Scientist: How does a small helical protein grip a site where greasy side chains, exposed backbone and charges lie side by side?

Colleague: It has to cover nonpolar surface without leaving polar groups stripped of water and unpaired. Here the target is a GST N-terminal domain-containing protein from Gammaproteobacteria. Every structure and binding outcome we discuss is computed, and none is measured.

Scientist: The target sequence is: MYTLYFIPSACSLAIQVMLRELNQAFTLVNQQSTENFIAVNPANVVPALVENGKVYTEGAAIMLHLLRTHPSELWPSSVGLQQQTIEDLMFANASMHPAYGRLFFATHAIANEQARQLFLEEAAKQINKLWQVVGLRLAQRENEGGYLGGRMPGAADIFLAVYARWGAHFFVDIQIPDNVQQMLESVMARQSFKAALLAEQSST

The starting minibinder, 71 residues long, is: GMTEDDLDELTEIFKEELRKLPRDSDPEAWARKYLRLRRRRYRRSLGDEGYARLAEKVYAAAEEVRAERAR

Folding the sequences together gives this model.
């Protein structure tokens, strides 16, 4: 039994989607309603996943823990494919996520309207270069299911779908290649994703 | 492809962000900007008819905010 601390639409949404794809039982706790959340995670961020009193932090690390603990085709047996899975996950979590983070930073931290807009536009250009990389990786994989993860969406596919949704909040030009857009739409159409969104709304 | 629920979600996000802008901003001008920035991607995803449907929703949301500001 897991407890997942979440903030609506944040990276914790991807962890919830993965728990549902792996058929794991969990409860949701809104971090924003939690007194002394620093006692749960000193970094004061989500996601935070609790199992038997042990706290797991960092979204990529949480995903790897879940994949290795709950056998599925998403964690392949070959070392080479495991390395590829880790690289995809780290690209999502260590490259794409911080690139979107710059959009949120500018919105809260830059008071001058013209300076903020210039920053947002440059940050969007960085994001667009990263989406081109995802497009190239998908094309090179030629996986039957159209995901980086293969027949089913992997951890990286799910994180990328969550990040892509954040773009709707900004008045900037974010360009997602057609093959990537098709993959992201497929992730978001899954019952695991739909159920996760509804559960966040019910747990506010 | 994208569903009617997806269009409604995108429209609600636009409305949320529009409400954060100064009260003297022009909601219709921001609706045009929002749609222009997304035209290539969403026309490919939705087709011409679906994109027109999204535009109807976004402009209606802009008018709703204009009415709210007039109160």
């Amino acid at each position: 039994m897991y407890t997942l601390y979440f903030i609506p639409s944040a990276c914790s949404l991807a962890i919830q989607v993965m728990l549902r794809e792996l058929n794991q039982a969990f409860t949701l706790v809104n971090q924003q309603s939690t007194e002394n959340f620093i006692a749960v995670n000193p970094a004061n961020v989500v996601p935070a996943l609790v199992e038997n009193g042990k706290v797991y932090t960092e979204g990529a690390a949480i995903m790897l823990h879940l994949l290795r603990t709950h056998p599925s085709e998403l964690w392949p047996s070959s070392v080479g494919l495991q390395q590829q899975t880790i690289e995809d996950l780290m690209f999502a979590n260590a490259s794409m996520h911080p690139a979107y983070g710059r959009l949120f930073f500018a919105t809260h931290a830059i008071a001058n309207e013209q300076a903020r807009q210039l920053f947002l536009e440059e940050a969007a250009k960085q994001i667009n270069k990263l989406w081109q990389v995802v497009g190239l990786r998908l094309a090179q994989r030629e996986n039957e299911g159209g995901y980086l993860g293969g027949r089913m969406p992997g951890a990286a596919d799910i994180f990328l779908a969550v990040y892509a949704r954040w773009g709707a909040h900004f008045f900037v030009d974010i360009q997602i290649p057609d093959n990537v857009q098709q993959m992201l739409e497929s992730v978001m159409a899954r019952q695991s994703f739909k159920a996760a969104l509804l559960a966040e709304q019910s747990s506010t | 492809g994208m569903t009617e629920d997806d269009l409604d979600e995108l429209t609600e996000i636009f409305k949320e962000e529009l409400r954060k802008l100064p009260r003297d901003s022009d909601p219709e001008a921001w609706a045009r900007k929002y749609l222009r920035l997304r035209r290539r991607r969403y026309r490919r995803s939705l087709g011409d008819e679906g994109y027109a449907r999204l535009a109807e929703k976004v402009y209606a949301a802009a008018e709703e905010v204009r009415a709210e500001r007039a109160r």

How do they meet?

Colleague: The binder's first two helices lie against a target loop, Phe170 to Ile176, and its flanking helices. Each step edits the incumbent, meaning the best design so far.

Scientist: Is Leu37→Gln, in the binder's second helix, predicted to improve on the starting design?

Colleague: No, it is a large setback. Leu37 rests against the target's Phe171, Val172 and Asp173, while the variant has no reliable placement. A polar amide probably suits that largely greasy patch poorly.

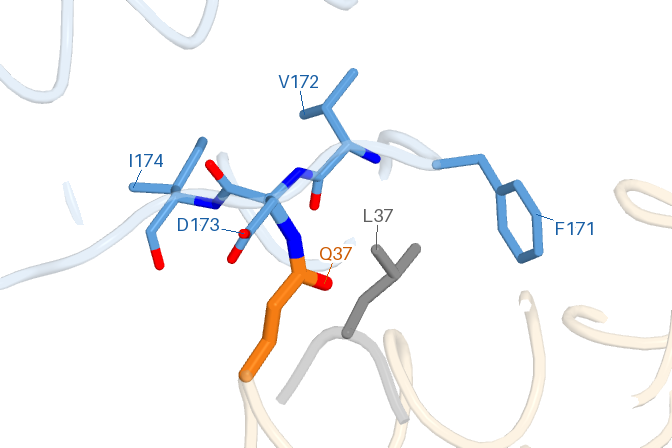
Leu37→Gln beside target Phe171, Val172 and Asp173, with the old side chain gray, the new one orange and target residues blue. Throughout, dashed lines are the polar contacts of just the one model drawn; the discussion ignores those that don't recur across predictions.

Scientist: Were the binder to carry Ser45→Asp, farther along that helix, how would it fare?

Colleague: Likely far worse. Ser45 hydrogen-bonds to the target's Glu185, and with aspartate the docking becomes uncertain. Repulsion between the carboxylates is a plausible cause.

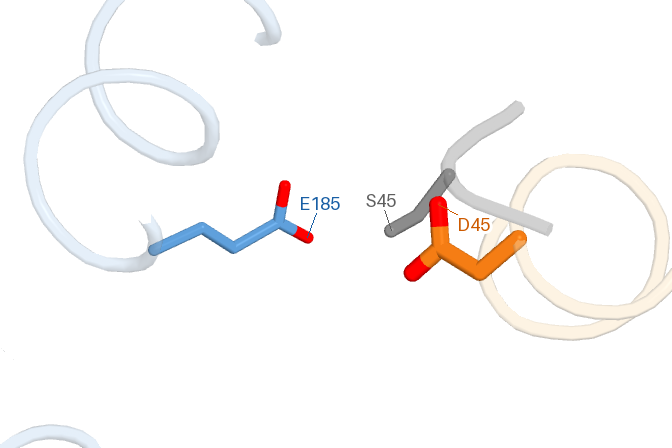
Ser45→Asp beside target Glu185.

Scientist: Is Arg40→Asn, also in the second helix, a gain or a loss?

Colleague: A heavy predicted loss. Arg40 only grazes the target's Gln175, so its contacts don't explain why the variant lacks a convincing fit.

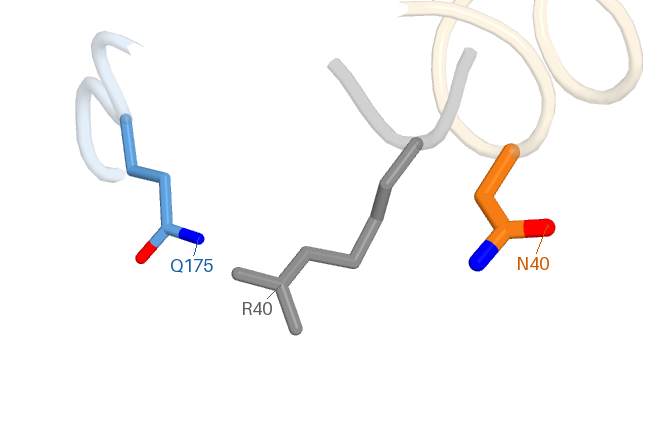
Arg40→Asn near target Gln175.

Scientist: Would Arg41→Tyr, next door, make the binder worse or better?

Colleague: Much worse, by prediction. Arg41 lies along the target's Ile176 and Gln181, and with tyrosine no dependable complex emerges. A rigid ring may be unable to follow arginine's long, flexible path.

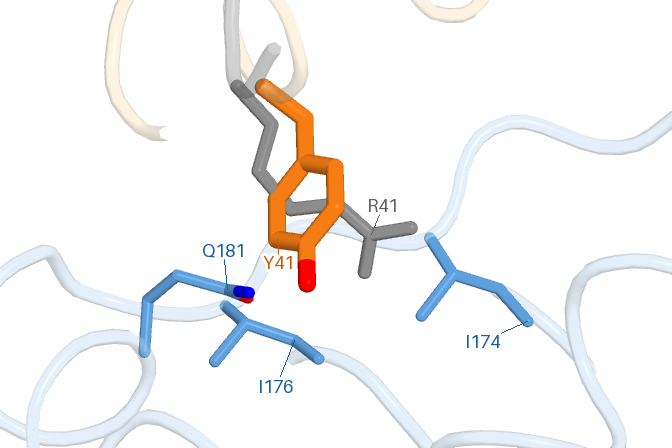
Arg41→Tyr laid onto the earlier design's pose, with target Ile174, Ile176 and Gln181.

Scientist: Does Tyr34→Phe, in the same helix, reduce predicted binding?

Colleague: Yes, sharply. Tyr34 touches the target's Phe171 and hydrogen-bonds to the backbone of its Ala168. Phenylalanine lacks only the hydroxyl, yet the binder's placement becomes doubtful, which suggests that this bond is an anchor.

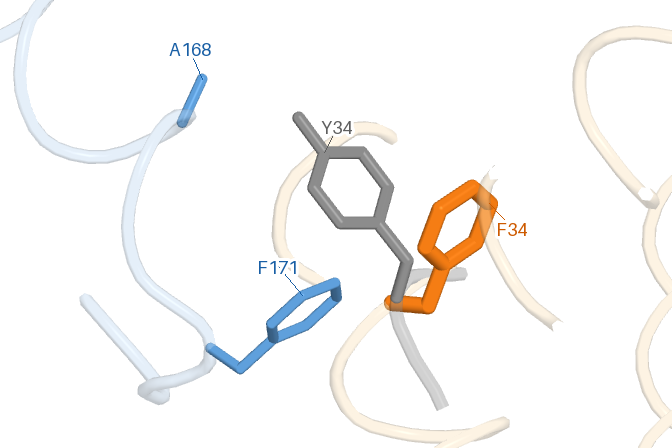
Tyr34→Phe with target Ala168 and Phe171.

Scientist: Is Glu17→Arg, in the first helix, expected to be an improvement?

Colleague: No, it falls far behind. Glu17 hydrogen-bonds to the target's His169 and leans on both that ring and Phe171. The variant finds no settled position, perhaps because arginine is longer and reverses the charge.

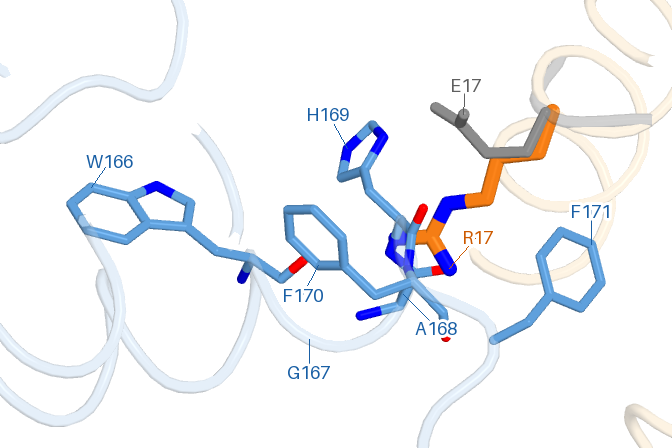
Glu17→Arg laid onto the earlier design's pose, with target Trp166 through Phe171.

Scientist: How would the binder fare with Leu37→Tyr?

Colleague: Likely far worse than the incumbent. Leucine's fit against target Phe171, Val172 and Asp173 gives way to an uncertain arrangement. Taken with glutamine, this suggests that both shape and polarity matter here.

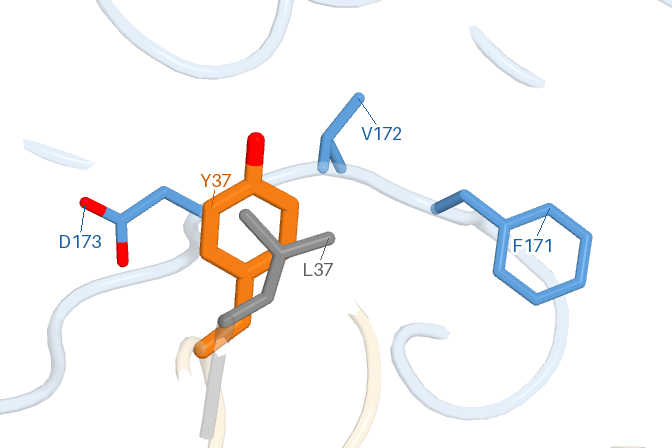
Leu37→Tyr with target Phe171, Val172 and Asp173.

Scientist: Is Ile13→Asn, in the first helix, a gain or a loss?

Colleague: A large computed loss. Ile13 covers the target's Ala168 and His169, and with asparagine there is no trustworthy docking. The small amide probably cannot replace that nonpolar cover. The starting design remains the incumbent.

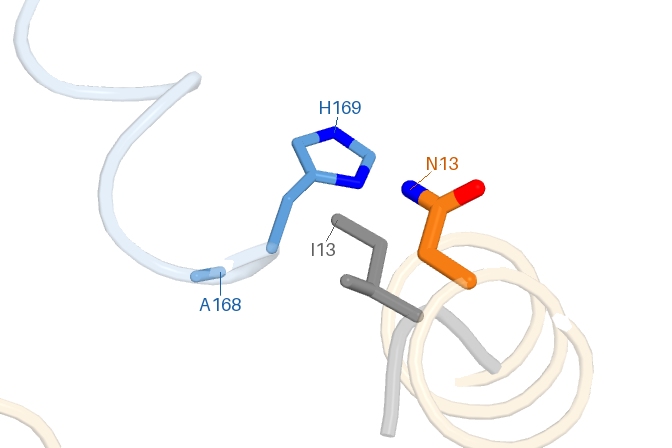
Ile13→Asn with target Ala168 and His169.

Scientist: Would Trp30→Leu, in the second helix, make things worse or better?

Colleague: Better, in the prediction, so it becomes the incumbent. Leucine keeps tryptophan's contact with the target's Phe171. The binder's Lys33 now reaches that ring as Glu17 leaves it, and Arg41 gains a hydrogen bond to target Gln181. A smaller side chain may let the helix settle more comfortably.

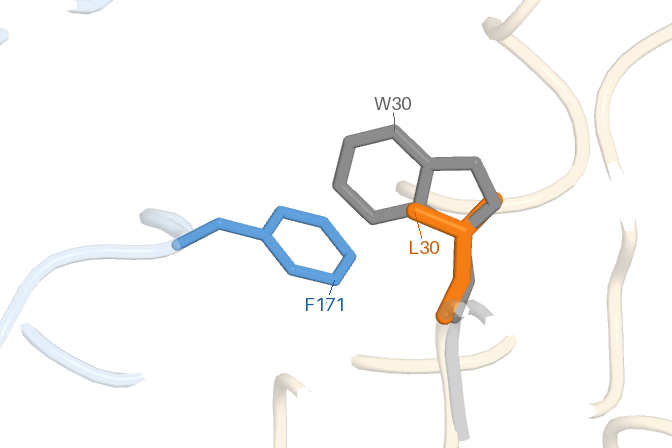
Trp30→Leu beside target Phe171.

Scientist: With Leu30 in place, does Arg38→Leu in that helix reduce binding?

Colleague: No, predicted binding increases, and the edit is kept. Arg38 hydrogen-bonds to the target backbone at Gly167 and Phe170, whereas leucine has no lasting target contact. The binder's Leu10 also loses target Ala168. In exchange, Glu17 regains target Phe171, and the binder's Arg40 and Arg43 form salt bridges with target Asp173 and Asp178, respectively. Those gains may outweigh the lost bonds, particularly if burying Arg38's charge is costly.

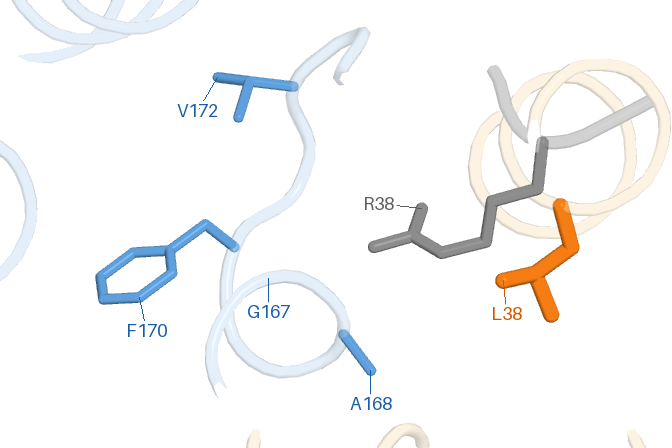
Arg38→Leu with target Gly167, Ala168, Phe170 and Val172.

Scientist: Is Leu30→Tyr predicted to improve on this new incumbent?

Colleague: No, it is much worse, so Leu30 stays. Both residues touch the target's Phe171, and the binder's Arg44 even adds a contact with target Gln182, so the contacts don't explain the drop. Leucine beating both aromatics hints that a compact side chain fits best.

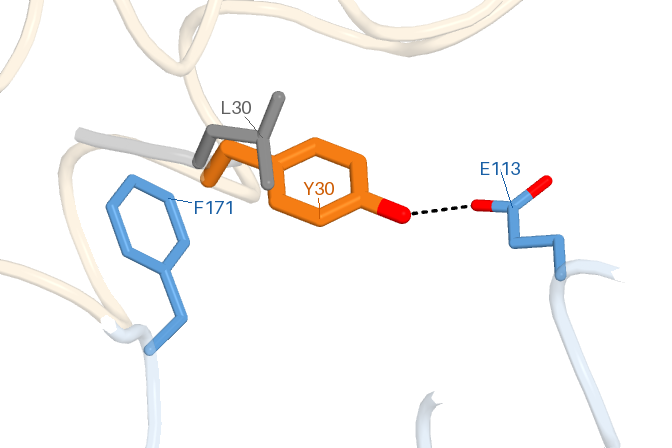
Leu30→Tyr with target Glu113 and Phe171.

Scientist: Were the first helix to carry Glu17→Met, how would the binder fare?

Colleague: Likely better, and this edit is carried forward. The hydrogen bond to target His169 goes, but methionine nestles against His169, Phe170 and Phe171. The binder's Arg41 also picks up target Ile174, and Arg44 picks up target Gln181. A flexible thioether plausibly suits these rings better than a carboxylate does.

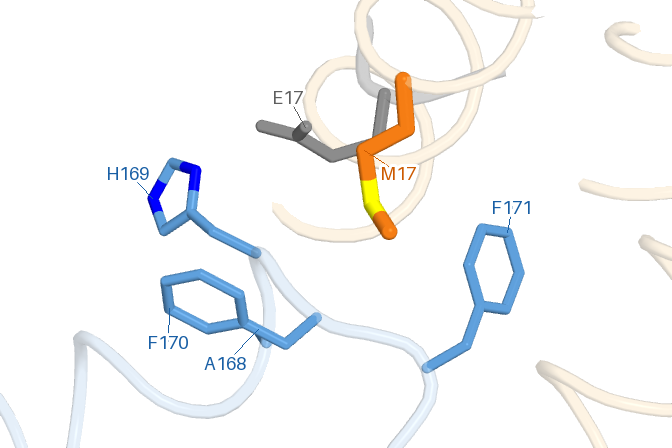
Glu17→Met with target Ala168, His169, Phe170 and Phe171.

Scientist: Back in the second helix, is Leu37→Arg a gain or a loss?

Colleague: A severe predicted loss. Leucine still sits on target Phe171, Val172 and Asp173, while the arginine variant cannot be placed with confidence. Although Asp173 offers an opposite charge, this spot appears to favor a medium-sized hydrocarbon.

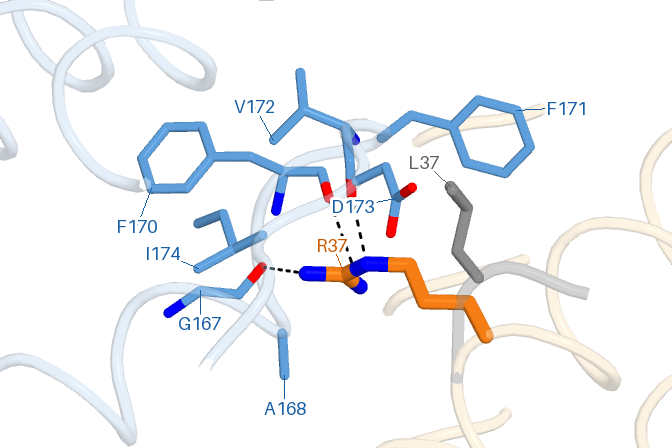
Leu37→Arg among target residues including Phe171, Val172 and Asp173.

Scientist: Would Arg40→Lys make the binder worse or better?

Colleague: Neither. Predicted binding is about the same, and the incumbent keeps arginine. Lysine preserves the salt bridge to target Asp173 and also rests against that residue. Positive charge on a long chain may be what counts, which would fit asparagine's poor showing, though that edit comes before the bridge appears.

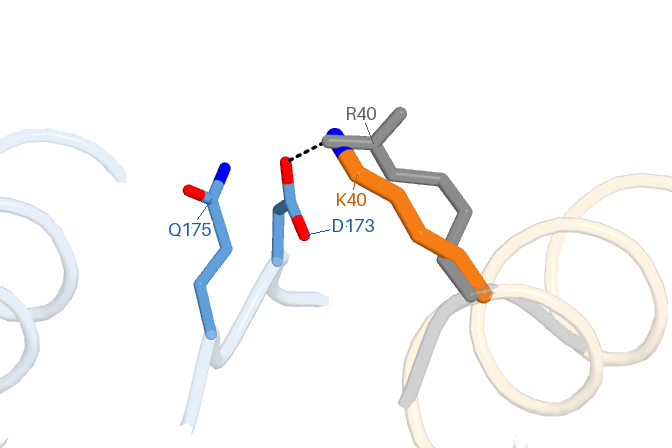
Arg40→Lys with target Asp173 and Gln175.

Scientist: Does Arg41→Lys reduce binding?

Colleague: Yes, the predicted drop is steep. Arg41 lies against target Ile174 and Ile176 and hydrogen-bonds to Gln181, while lysine leaves the docking unresolved. Charge alone seems insufficient here. Arginine's reach and flat, hydrogen-bonding tip probably matter.

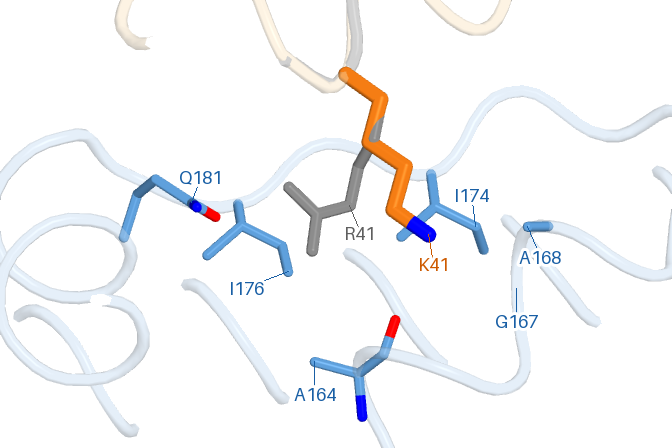
Arg41→Lys laid onto the earlier design's pose, with target residues including Ile174, Ile176 and Gln181.

Scientist: Is Met17→Trp, in the first helix, predicted to be an improvement?

Colleague: No, it is far worse. Methionine fits among target His169, Phe170 and Phe171, but tryptophan yields no credible complex. Its broad, rigid ring system may be too bulky.

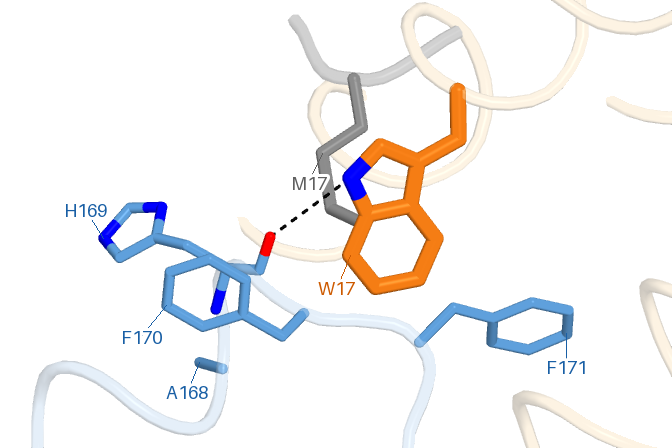
Met17→Trp with target Ala168, His169, Phe170 and Phe171.

Scientist: Which design comes out best overall?

Colleague: Trp30→Leu/Arg38→Leu/Glu17→Met, which has a confidently modelled interface and is predicted to bind far better than the start. Its sequence is: GMTEDDLDELTEIFKEMLRKLPRDSDPEALARKYLRLLRRRYRRSLGDEGYARLAEKVYAAAEEVRAERAR

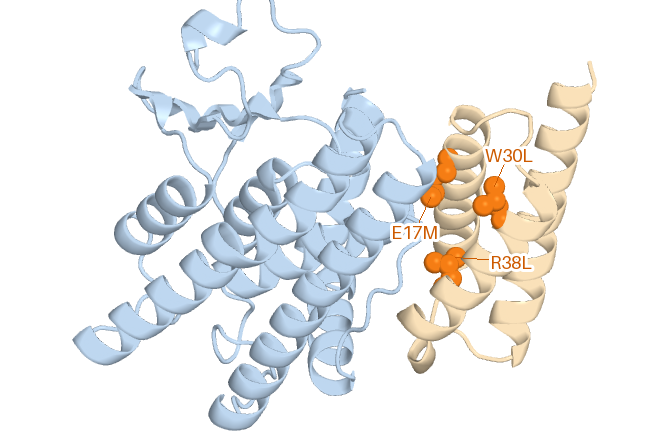
The whole final complex, with the target pale blue, the binder pale orange and the side chains from Trp30→Leu/Arg38→Leu/Glu17→Met as orange spheres.

Scientist: So what does this target want from a binder?

Colleague: The predictions favor surrounding the target's Phe171 with the binder's Phe14, Met17, Leu30, Lys33, Tyr34 and Leu37, with Ile13 covering target Ala168 and His169. They prefer medium-sized nonpolar side chains at 13, 17, 30 and 37, tyrosine's hydroxyl at 34, and leucine over arginine at 38.

Around that core, they favor arginine specifically at binder position 41, and arginine or lysine at 40. The binder's Glu9, Arg43 and Arg44 end up paired with target Arg165, Asp178 and Glu185, respectively, though no edit tests them.

They argue against large rings at binder positions 17, 30 and 37, polar replacements at 13 and 37, arginine at 17, asparagine at 40 and aspartate at 45. Even conservative edits fare badly at 34 and 41, where one side chain supplies both packing and a hydrogen bond.